# A helical minibinder against the bacterial chromosome partition protein Smc

The binder covered a long, largely helical surface of the bacterial chromosome partition protein Smc, where a strip rich in isoleucine and leucine ran between charged and polar side chains. The starting design was a 67-residue minibinder that laid two helices along this strip.

Target sequence: MDKEMIGIIREVLKEELEPIKKDIQILKNDIKEIKRGQNEIKTIISELEPSNANRNLELLNEIREVRRELNTVEIVTSKNWNEIARLKAVK

Starting binder sequence: SMMEKIERAIELIRQTKGLLRETLDLDEQVLHLLGNNPGDPEIKRKFAKSQQLLDEAAAVADEAEAV

Here is the predicted structure of the unmutated complex.
């Protein structure tokens, strides 16, 4: 493998690092949001706060929003994985 | 090497997403049970599993950040 090829691979790997860091932070923020939702569900289960249609709908909408974000992260992750696989095949 | 670290981080991200998706599915099931059959013993079982999965997802995400 010549030095020009090695330099190209190294530059692609550096470009992959930033989206990976962003995805990790998005996932950590999603974990916080899911935990907040679980705390709400916990109060309903313990009968400290009663369940009602508006509260349940809000929690369901929050679940839906996090699912959409996970789908976006999955798309970006799959693209990054395919790029890494391409680089391994170059040898 | 840097390629191996990147591959490991991507794998941990995929694991975190899977755990979070399962957590969200269980939380949704719990909300539906609470609205339809609040005395169902599956509510507490599903919610406890969901809390366990979220704790695991947090640990995996922390590992991904450390890579």
């Amino acid at each position: 493998m010549d030095k020009e090829m090695i330099g190209i691979i190294r530059e692609v790997l550096k470009e992959e690092l930033e989206p990976i860091k962003k995805d990790i932070q998005i996932l950590k923020n999603d974990i916080k949001e899911i935990k907040r939702g679980q705390n709400e569900i916990k109060t309903i289960i313990s009968e400290l706060e009663p369940s009602n249609a508006n509260r349940n709908l809000e929690l369901l909408n929050e679940i839906r929003e996090v699912r959409r974000e996970l789908n976006t992260v999955e798309i970006v992750t799959s693209k990054n994985w395919n790029e890494i696989a391409r680089l391994k095949a170059v040898k | 090497s840097m390629m191996e670290k990147i591959e490991r981080a991507i794998e941990l991200i995929r694991q975190t997403k899977g755990l979070l998706r399962e957590t969200l599915d269980l939380d949704e099931q719990v909300l539906h049970l609470l609205g339809n059959n609040p005395g169902d013993p599956e509510i507490k079982r599903k919610f406890a599993k969901s809390q366990q999965l979220l704790d695991e997802a947090a640990a995996v995400a922390d590992e991904a950040e450390a890579v």

All structures and outcomes here came from computational prediction of the interface, and none was measured. Each variant carried substitutions in the binder and was compared with the incumbent, the best design up to that point.

## Variant 1: p.Glu7Ile + p.Thr16Ile + p.Gln51Glu + p.Val60Ala

In the binder's first helix, Glu7 lay against target Trp81 and Ile84 and formed a salt bridge with Lys88, while Thr16 touched target Leu27. In its second helix, Gln51 grazed target Gln38 and Lys42, and Val60 had no stable partner.

The predicted change in binding was an increase, and this variant became the incumbent. Glu51 formed a salt bridge with target Lys42, and Ile16 stayed against target Leu27. Ile7 and Ala60 made no lasting contact, and nearby binder residues lost packing on target Thr77, Asn80 and Ile84. The new charge pair or the more hydrophobic side chain at position 16 may have helped, but no substitution was tested alone.

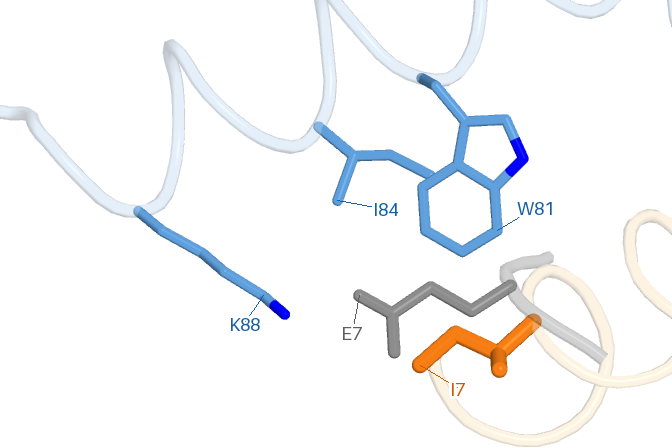
The p.Glu7Ile site, with the old side chain in gray, the new one in orange and target Trp81, Ile84 and Lys88 in blue. Throughout, dashed lines are the polar contacts of just the one model drawn; only those that persist from model to model count as bonds in the text.

## Variant 2: p.Ala9Lys

Binder Ala9, in the first helix, only just reached target Ile20. If tested, p.Ala9Lys would be expected to come out level with the incumbent, so it was not kept. The lysine lay along target Leu17, Ile20 and Ile24, presumably through its methylene groups. The added contacts did not explain the lack of a gain.

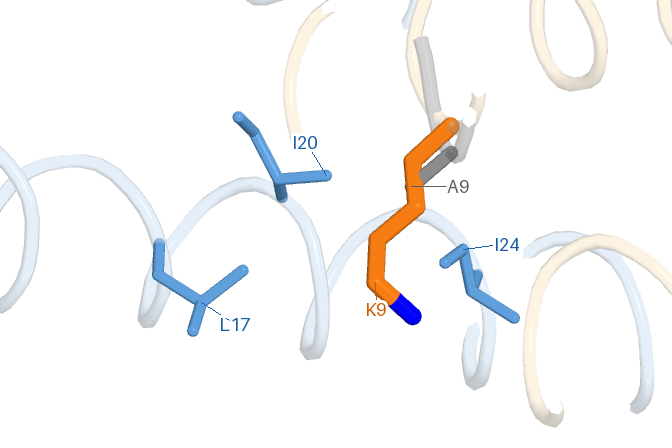
The p.Ala9Lys site beside target Leu17, Ile20 and Ile24.

## Variant 3: p.Thr23Tyr

Binder Thr23, in the first helix, brushed target Ile34 and Gln38. The bottom line on p.Thr23Tyr was poorer predicted binding, and it was dropped. The tyrosine rested on target Ile34, but binder Leu20 lost that same partner. Binder Asp27 also left target Ile41, and binder Ser50 lost its backbone hydrogen bond to target Gln38. The bulky ring probably crowded its neighbours.

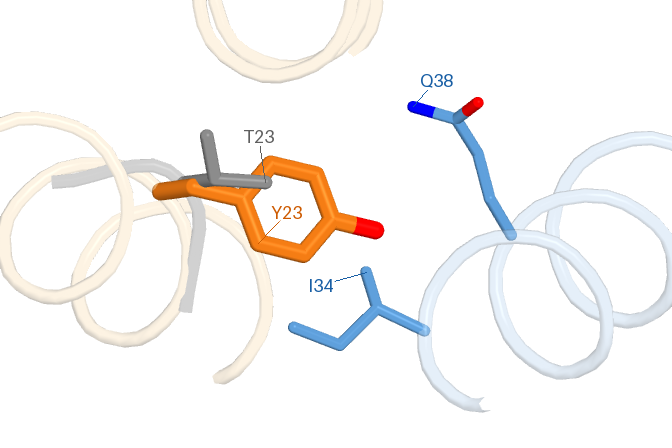
The p.Thr23Tyr site with target Ile34 and Gln38.

## Variant 4: p.Leu31Gln

Late in the first helix, binder Leu31 sat against target Ile41, Leu59 and Leu60. Essentially no change in binding was predicted, and the incumbent stood. The glutamine kept target Ile41 and Leu59, lost Leu60 and hydrogen-bonded to Asn56. The polar bond may have offset the lost packing.

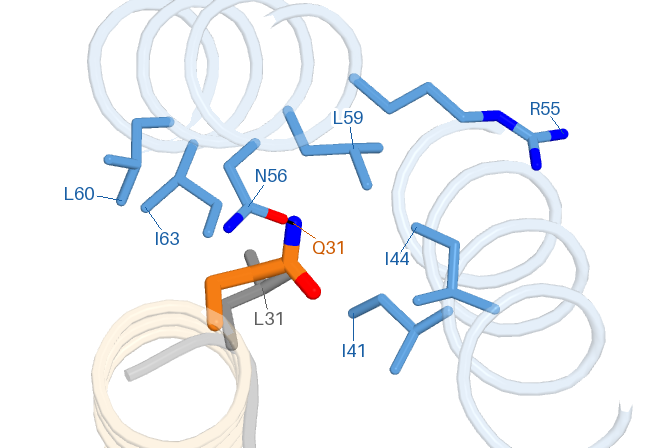
The p.Leu31Gln site among target residues including Ile41, Asn56, Leu59 and Leu60.

## Variant 5: p.Leu24Glu

Binder Leu24, in the first helix, nestled among target Ile34, Ile63, Val66 and Arg67. In a test, p.Leu24Glu would be expected to tie with the incumbent, which was retained. The glutamate merely grazed target Leu70, binder Asp25 lost its salt bridge to target Arg67, and binder Glu28 came off target Leu60. Why these losses cost so little was unclear.

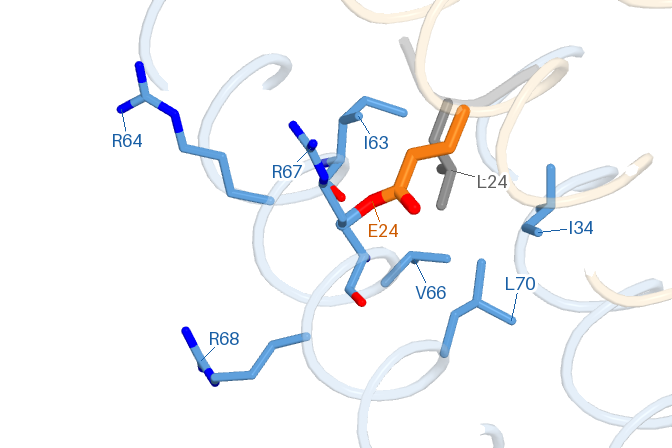
The p.Leu24Glu site with target residues including Ile34, Ile63, Val66, Arg67 and Leu70.

## Variant 6: p.Glu51Arg

Binder Glu51, in the second helix, was paired with target Lys42. On balance, p.Glu51Arg left predicted binding unaffected and was not adopted. The arginine put a positive charge near target Lys35 and Lys42, while binder Asp27 gained a hydrogen bond to target Gln38. Either that bond compensated, or the original salt bridge contributed little.

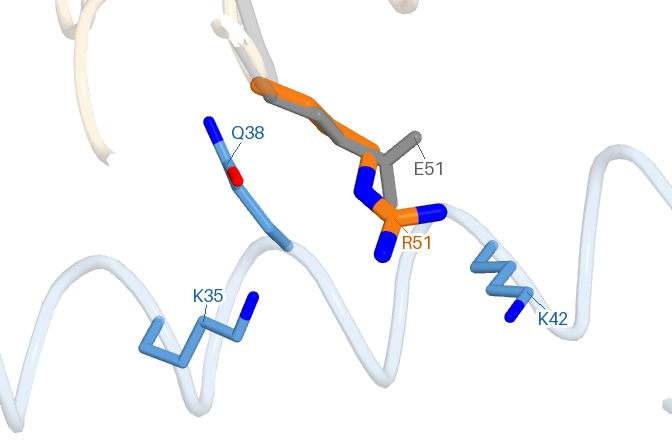
The p.Glu51Arg site near target Lys35, Gln38 and Lys42.

## Variant 7: p.Asp27Glu + p.His32Leu + p.Phe47Ile + p.Leu54Val

In the binder's first helix, Asp27 touched target Ile41 and His32 touched target Leu60. In the second, Phe47 covered target Gln38, Ile41, Lys42 and Ile45, and Leu54 met target Ile31, Ile34, Lys35 and Gln38.

The computed change in binding was a decrease, and the set was discarded. Glu27 added target Gln38, but Leu32 had no stable contact. Ile47 retained only target Ile41 and Ile45, and Val54 only target Ile34 and Lys35. Thinner packing by the second helix was a plausible cause, though the four effects could not be separated.

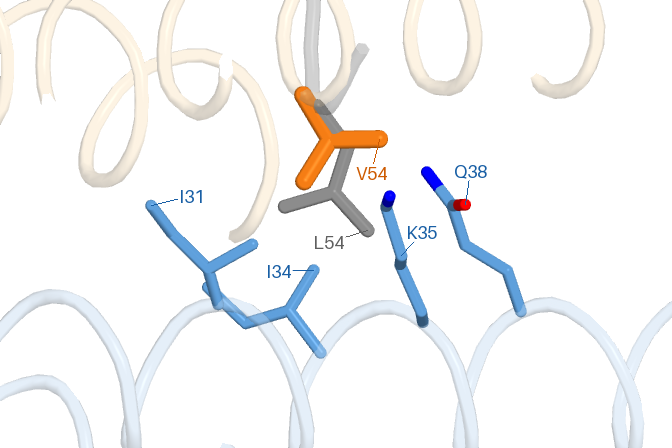
The p.Leu54Val site with target Ile31, Ile34, Lys35 and Gln38.

## Variant 8: p.Asp25Asn

Binder Asp25, in the first helix, formed a salt bridge with target Arg67. If tested, p.Asp25Asn would be expected to match the incumbent, so aspartate stayed. The asparagine hydrogen-bonded to the same arginine, suggesting that a neutral polar group sufficed here.

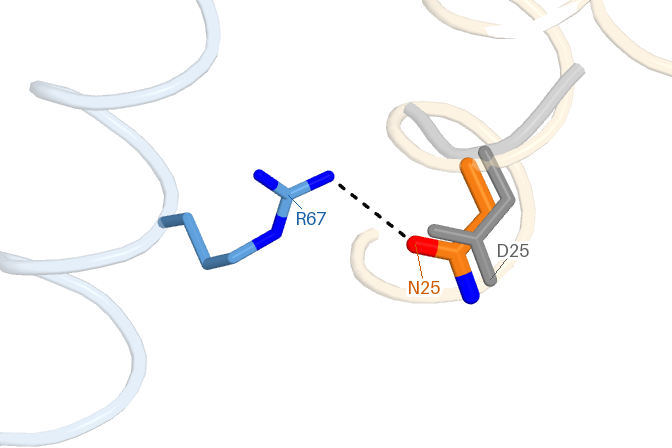
The p.Asp25Asn site beside target Arg67.

## Variant 9: p.Arg14Met

Binder Arg14, in the first helix, made only glancing contact with target Trp81. The upshot of p.Arg14Met was unaltered modelled binding, and it was set aside. Methionine reached the tryptophan just as lightly, so this position probably carried little of the interface.

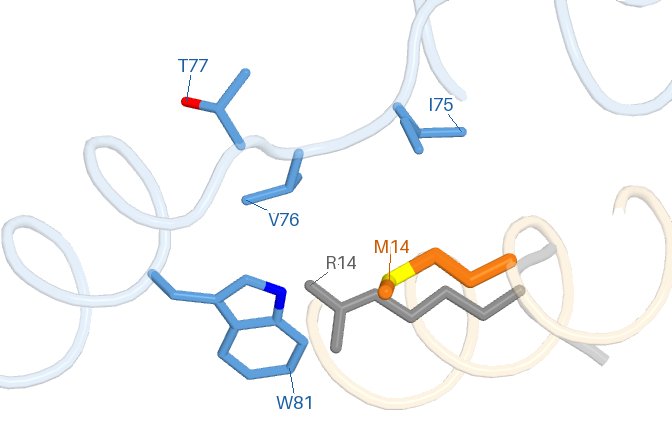
The p.Arg14Met site with target Ile75, Val76, Thr77 and Trp81.

## Variant 10: p.Phe47Leu

The ring of binder Phe47, in the second helix, spanned target Gln38, Ile41, Lys42 and Ile45. Predicted binding decreased with p.Phe47Leu, and phenylalanine was retained. Leucine reached only target Ile41 and Lys42. Binder Lys44 also lost target Ile45, and binder Leu54 lost target Gln38. A smaller aliphatic side chain apparently could not cover this patch as a broad ring did.

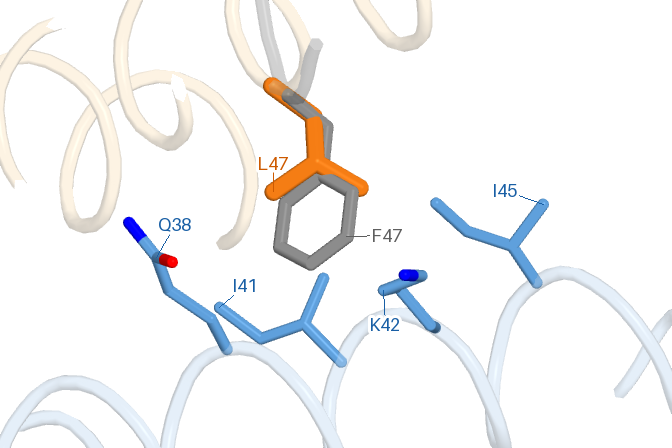
The p.Phe47Leu site against target Gln38, Ile41, Lys42 and Ile45.

## Variant 11: p.Ile10Asn

Binder Ile10, in the first helix, contacted target Ile20 and Trp81. A test of p.Ile10Asn would be expected to place it alongside the incumbent, and it was not carried forward. The asparagine instead lay against target Val76 and hydrogen-bonded to its backbone, while binder Ile13 picked up target Ile75. One set of contacts seemed to replace the other.

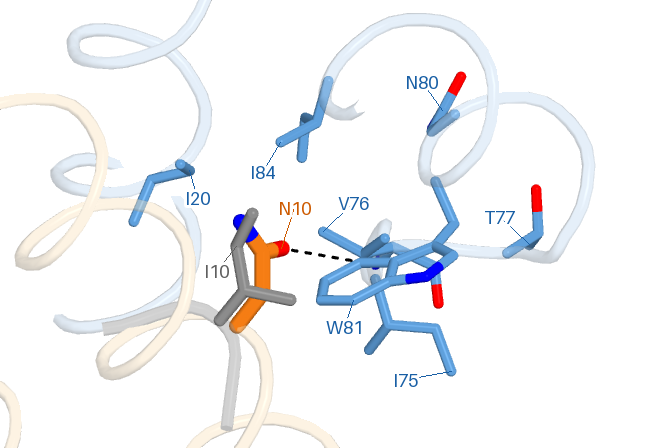
The p.Ile10Asn site among target residues including Ile20, Ile75, Val76 and Trp81.

## Variant 12: p.Lys44Met

Binder Lys44, early in the second helix, leaned on target Ile45. The bottom line on p.Lys44Met was no effect on predicted binding, and lysine stayed. Methionine made the same contact, which probably depended on the nonpolar length of the side chain more than on charge.

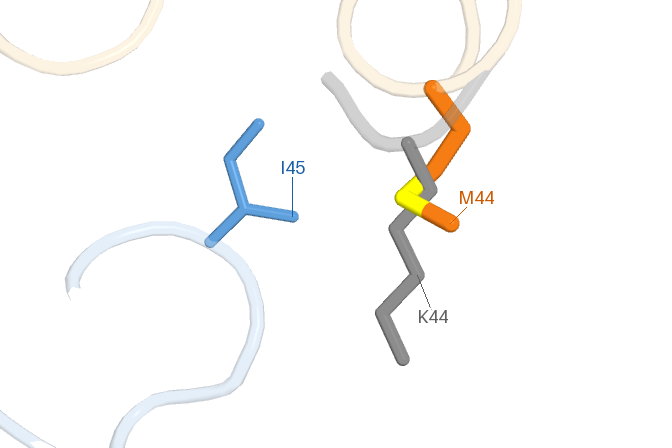
The p.Lys44Met site beside target Ile45.

## Variant 13: p.Lys17Ile

Midway along the first helix, binder Lys17 rested on target Val73. Computed binding increased with p.Lys17Ile, making this the new incumbent. The isoleucine contacted target Leu27, Val73 and Glu74. Binder Ile6 and Ile7 also gained target Ile84, and binder Ile10 regained target Asn80. A branched hydrophobic side chain likely fitted the space between target Leu27 and Val73 better than a flexible, charged one.

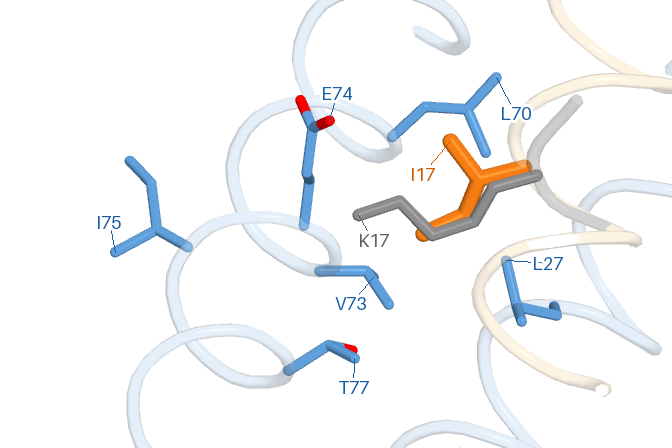
The p.Lys17Ile site with target residues including Leu27, Val73 and Glu74.

## Variant 14: p.Leu54Asn

Binder Leu54, in the second helix, lay against target Ile31, Ile34, Lys35 and Gln38. If tested, p.Leu54Asn would be expected to draw level with the incumbent, so leucine remained. The asparagine kept target Ile34 and hydrogen-bonded to the backbone of target Ile31, perhaps making up for the reduced packing.

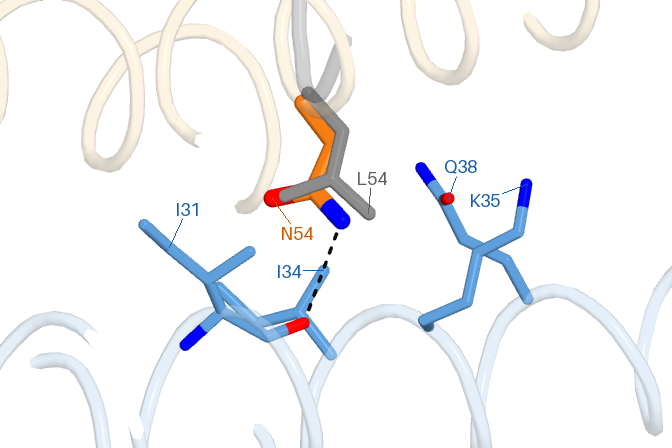
The p.Leu54Asn site with target Ile31, Ile34, Lys35 and Gln38.

## Variant 15: p.Ala9Lys

Binder Ala9 still only skimmed target Ile20 in the incumbent, which now carried Ile17. The net result of p.Ala9Lys was improved predicted binding, and it was carried forward. The lysine again lay across target Leu17, Ile20 and Ile24, and binder Ile6 gained target Leu17. Fuller cover of this hydrophobic patch may have helped, but the same contacts had brought no gain in variant 2. The benefit thus appeared to depend on binder Ile17, for reasons the contacts did not reveal.

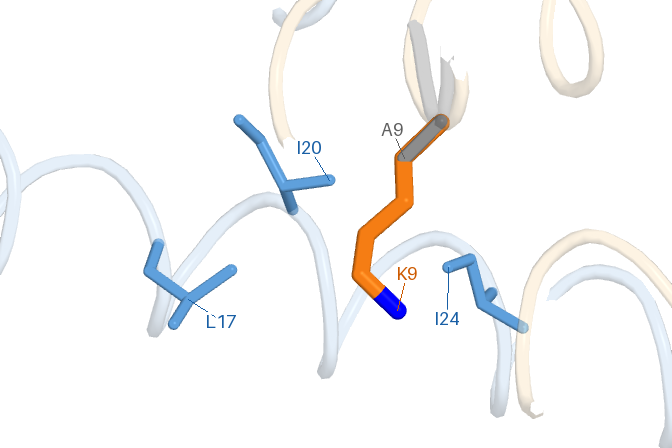
The p.Ala9Lys site with target Leu17, Ile20 and Ile24.

## Variant 16: p.Glu28Tyr

Binder Glu28, in the first helix, touched target Leu60 and formed a salt bridge with target Arg67. The predicted change in binding was a large decrease, and the variant was rejected. Tyrosine found no stable partner. Far along the helix, binder Met3 lost target Leu87 and Lys88, and binder Ile6 lost target Leu17. Replacing the charge pair with a bulky ring may have shifted the whole helix, at a cost that a new salt bridge from binder Lys44 to target Glu49 did not offset.

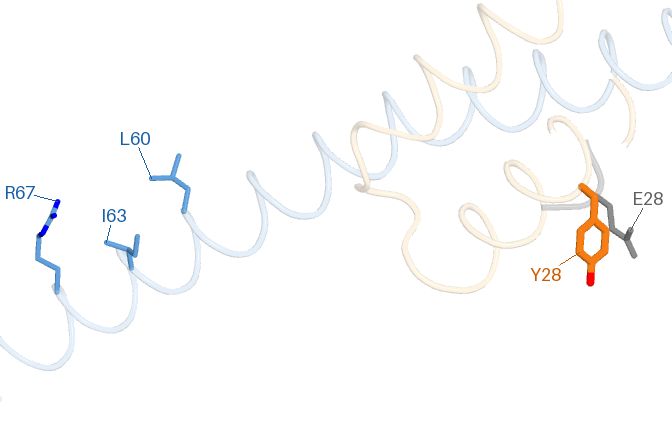
The p.Glu28Tyr site near target Leu60, Ile63 and Arg67.

## Variant 17: p.Ile6Leu

Near the binder's N-terminus, Ile6 sat among target Leu13, Leu17, Ile20 and Ile84. In a test, p.Ile6Leu would be expected to finish even with the incumbent, which stood. Leucine kept the same partners, suggesting that the site accepted either branching pattern.

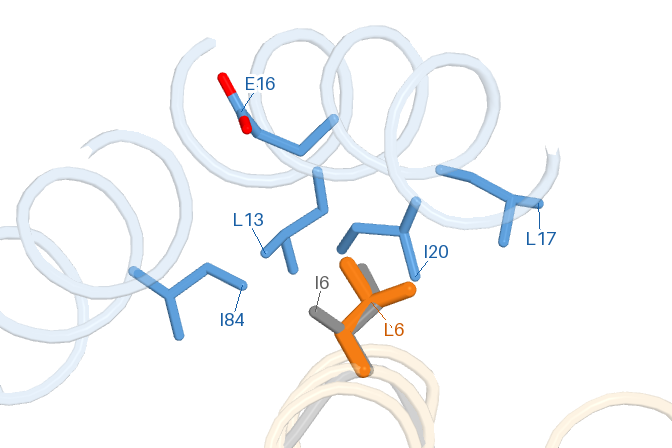
The p.Ile6Leu site among target Leu13, Glu16, Leu17, Ile20 and Ile84.

## Variant 18: p.Ile17Leu + p.Leu24Val + p.His32Gln + p.Phe47Tyr

In the binder's first helix, Ile17 contacted target Leu27, Val73 and Glu74; Leu24 met target Ile34, Ile63, Val66 and Arg67; and His32 grazed target Leu60. In the second, Phe47 covered target Gln38, Ile41, Lys42 and Ile45.

Taken together, the substitutions left predicted binding unaffected, and none was kept. Leu17 exchanged target Leu27 for Leu70, Val24 held only target Ile34, and Gln32 had no lasting contact. Tyr47 preserved the ring's contacts and added a hydrogen bond to the backbone of target Gln38. Gains and losses may have cancelled, or each may have been small.

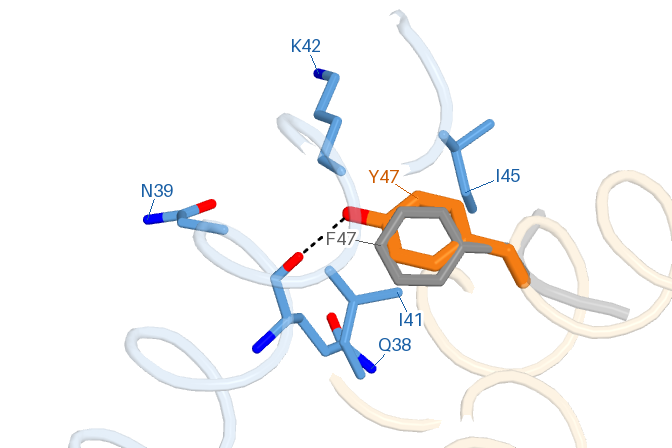
The p.Phe47Tyr site against target Gln38, Asn39, Ile41, Lys42 and Ile45.

## The resulting design

The best design was variant 15, carrying p.Glu7Ile + p.Ala9Lys + p.Thr16Ile + p.Lys17Ile + p.Gln51Glu + p.Val60Ala. Its predicted binding was far better than that of the starting design, and its interface was modelled with confidence.

Final binder sequence: SMMEKIIRKIELIRQIIGLLRETLDLDEQVLHLLGNNPGDPEIKRKFAKSEQLLDEAAAAADEAEAV

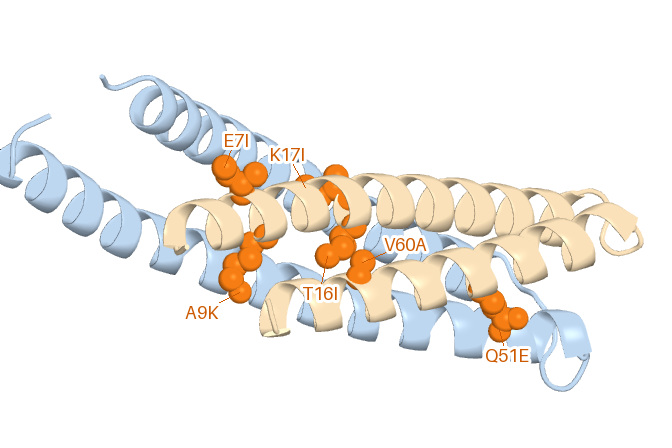
The whole final complex, with the target in pale blue, the binder in pale orange and the side chains that differ from the start as orange spheres.

## What this surface wanted from a binder

The predictions favored nonpolar cover along the target's hydrophobic strip. The clearest cases were isoleucine at binder position 17, between target Leu27 and Val73, and, with that in place, the long side chain of binder Lys9 across target Leu17, Ile20 and Ile24. They also favored glutamate at binder position 28, facing target Arg67, and an aromatic ring at position 47, over target Gln38, Ile41, Lys42 and Ile45.

Other binder positions were more forgiving. Position 6 accepted isoleucine or leucine, positions 10, 24, 31 and 54 each tolerated a polar replacement, and the charges at 14, 25, 44 and 51 were individually dispensable. New hydrogen bonds at 10, 31 and 54 brought no predicted gain over packing. The changes that the predictions argued against were a smaller aliphatic residue at 47, a bulky ring at 23 and, most strongly, tyrosine in place of binder Glu28.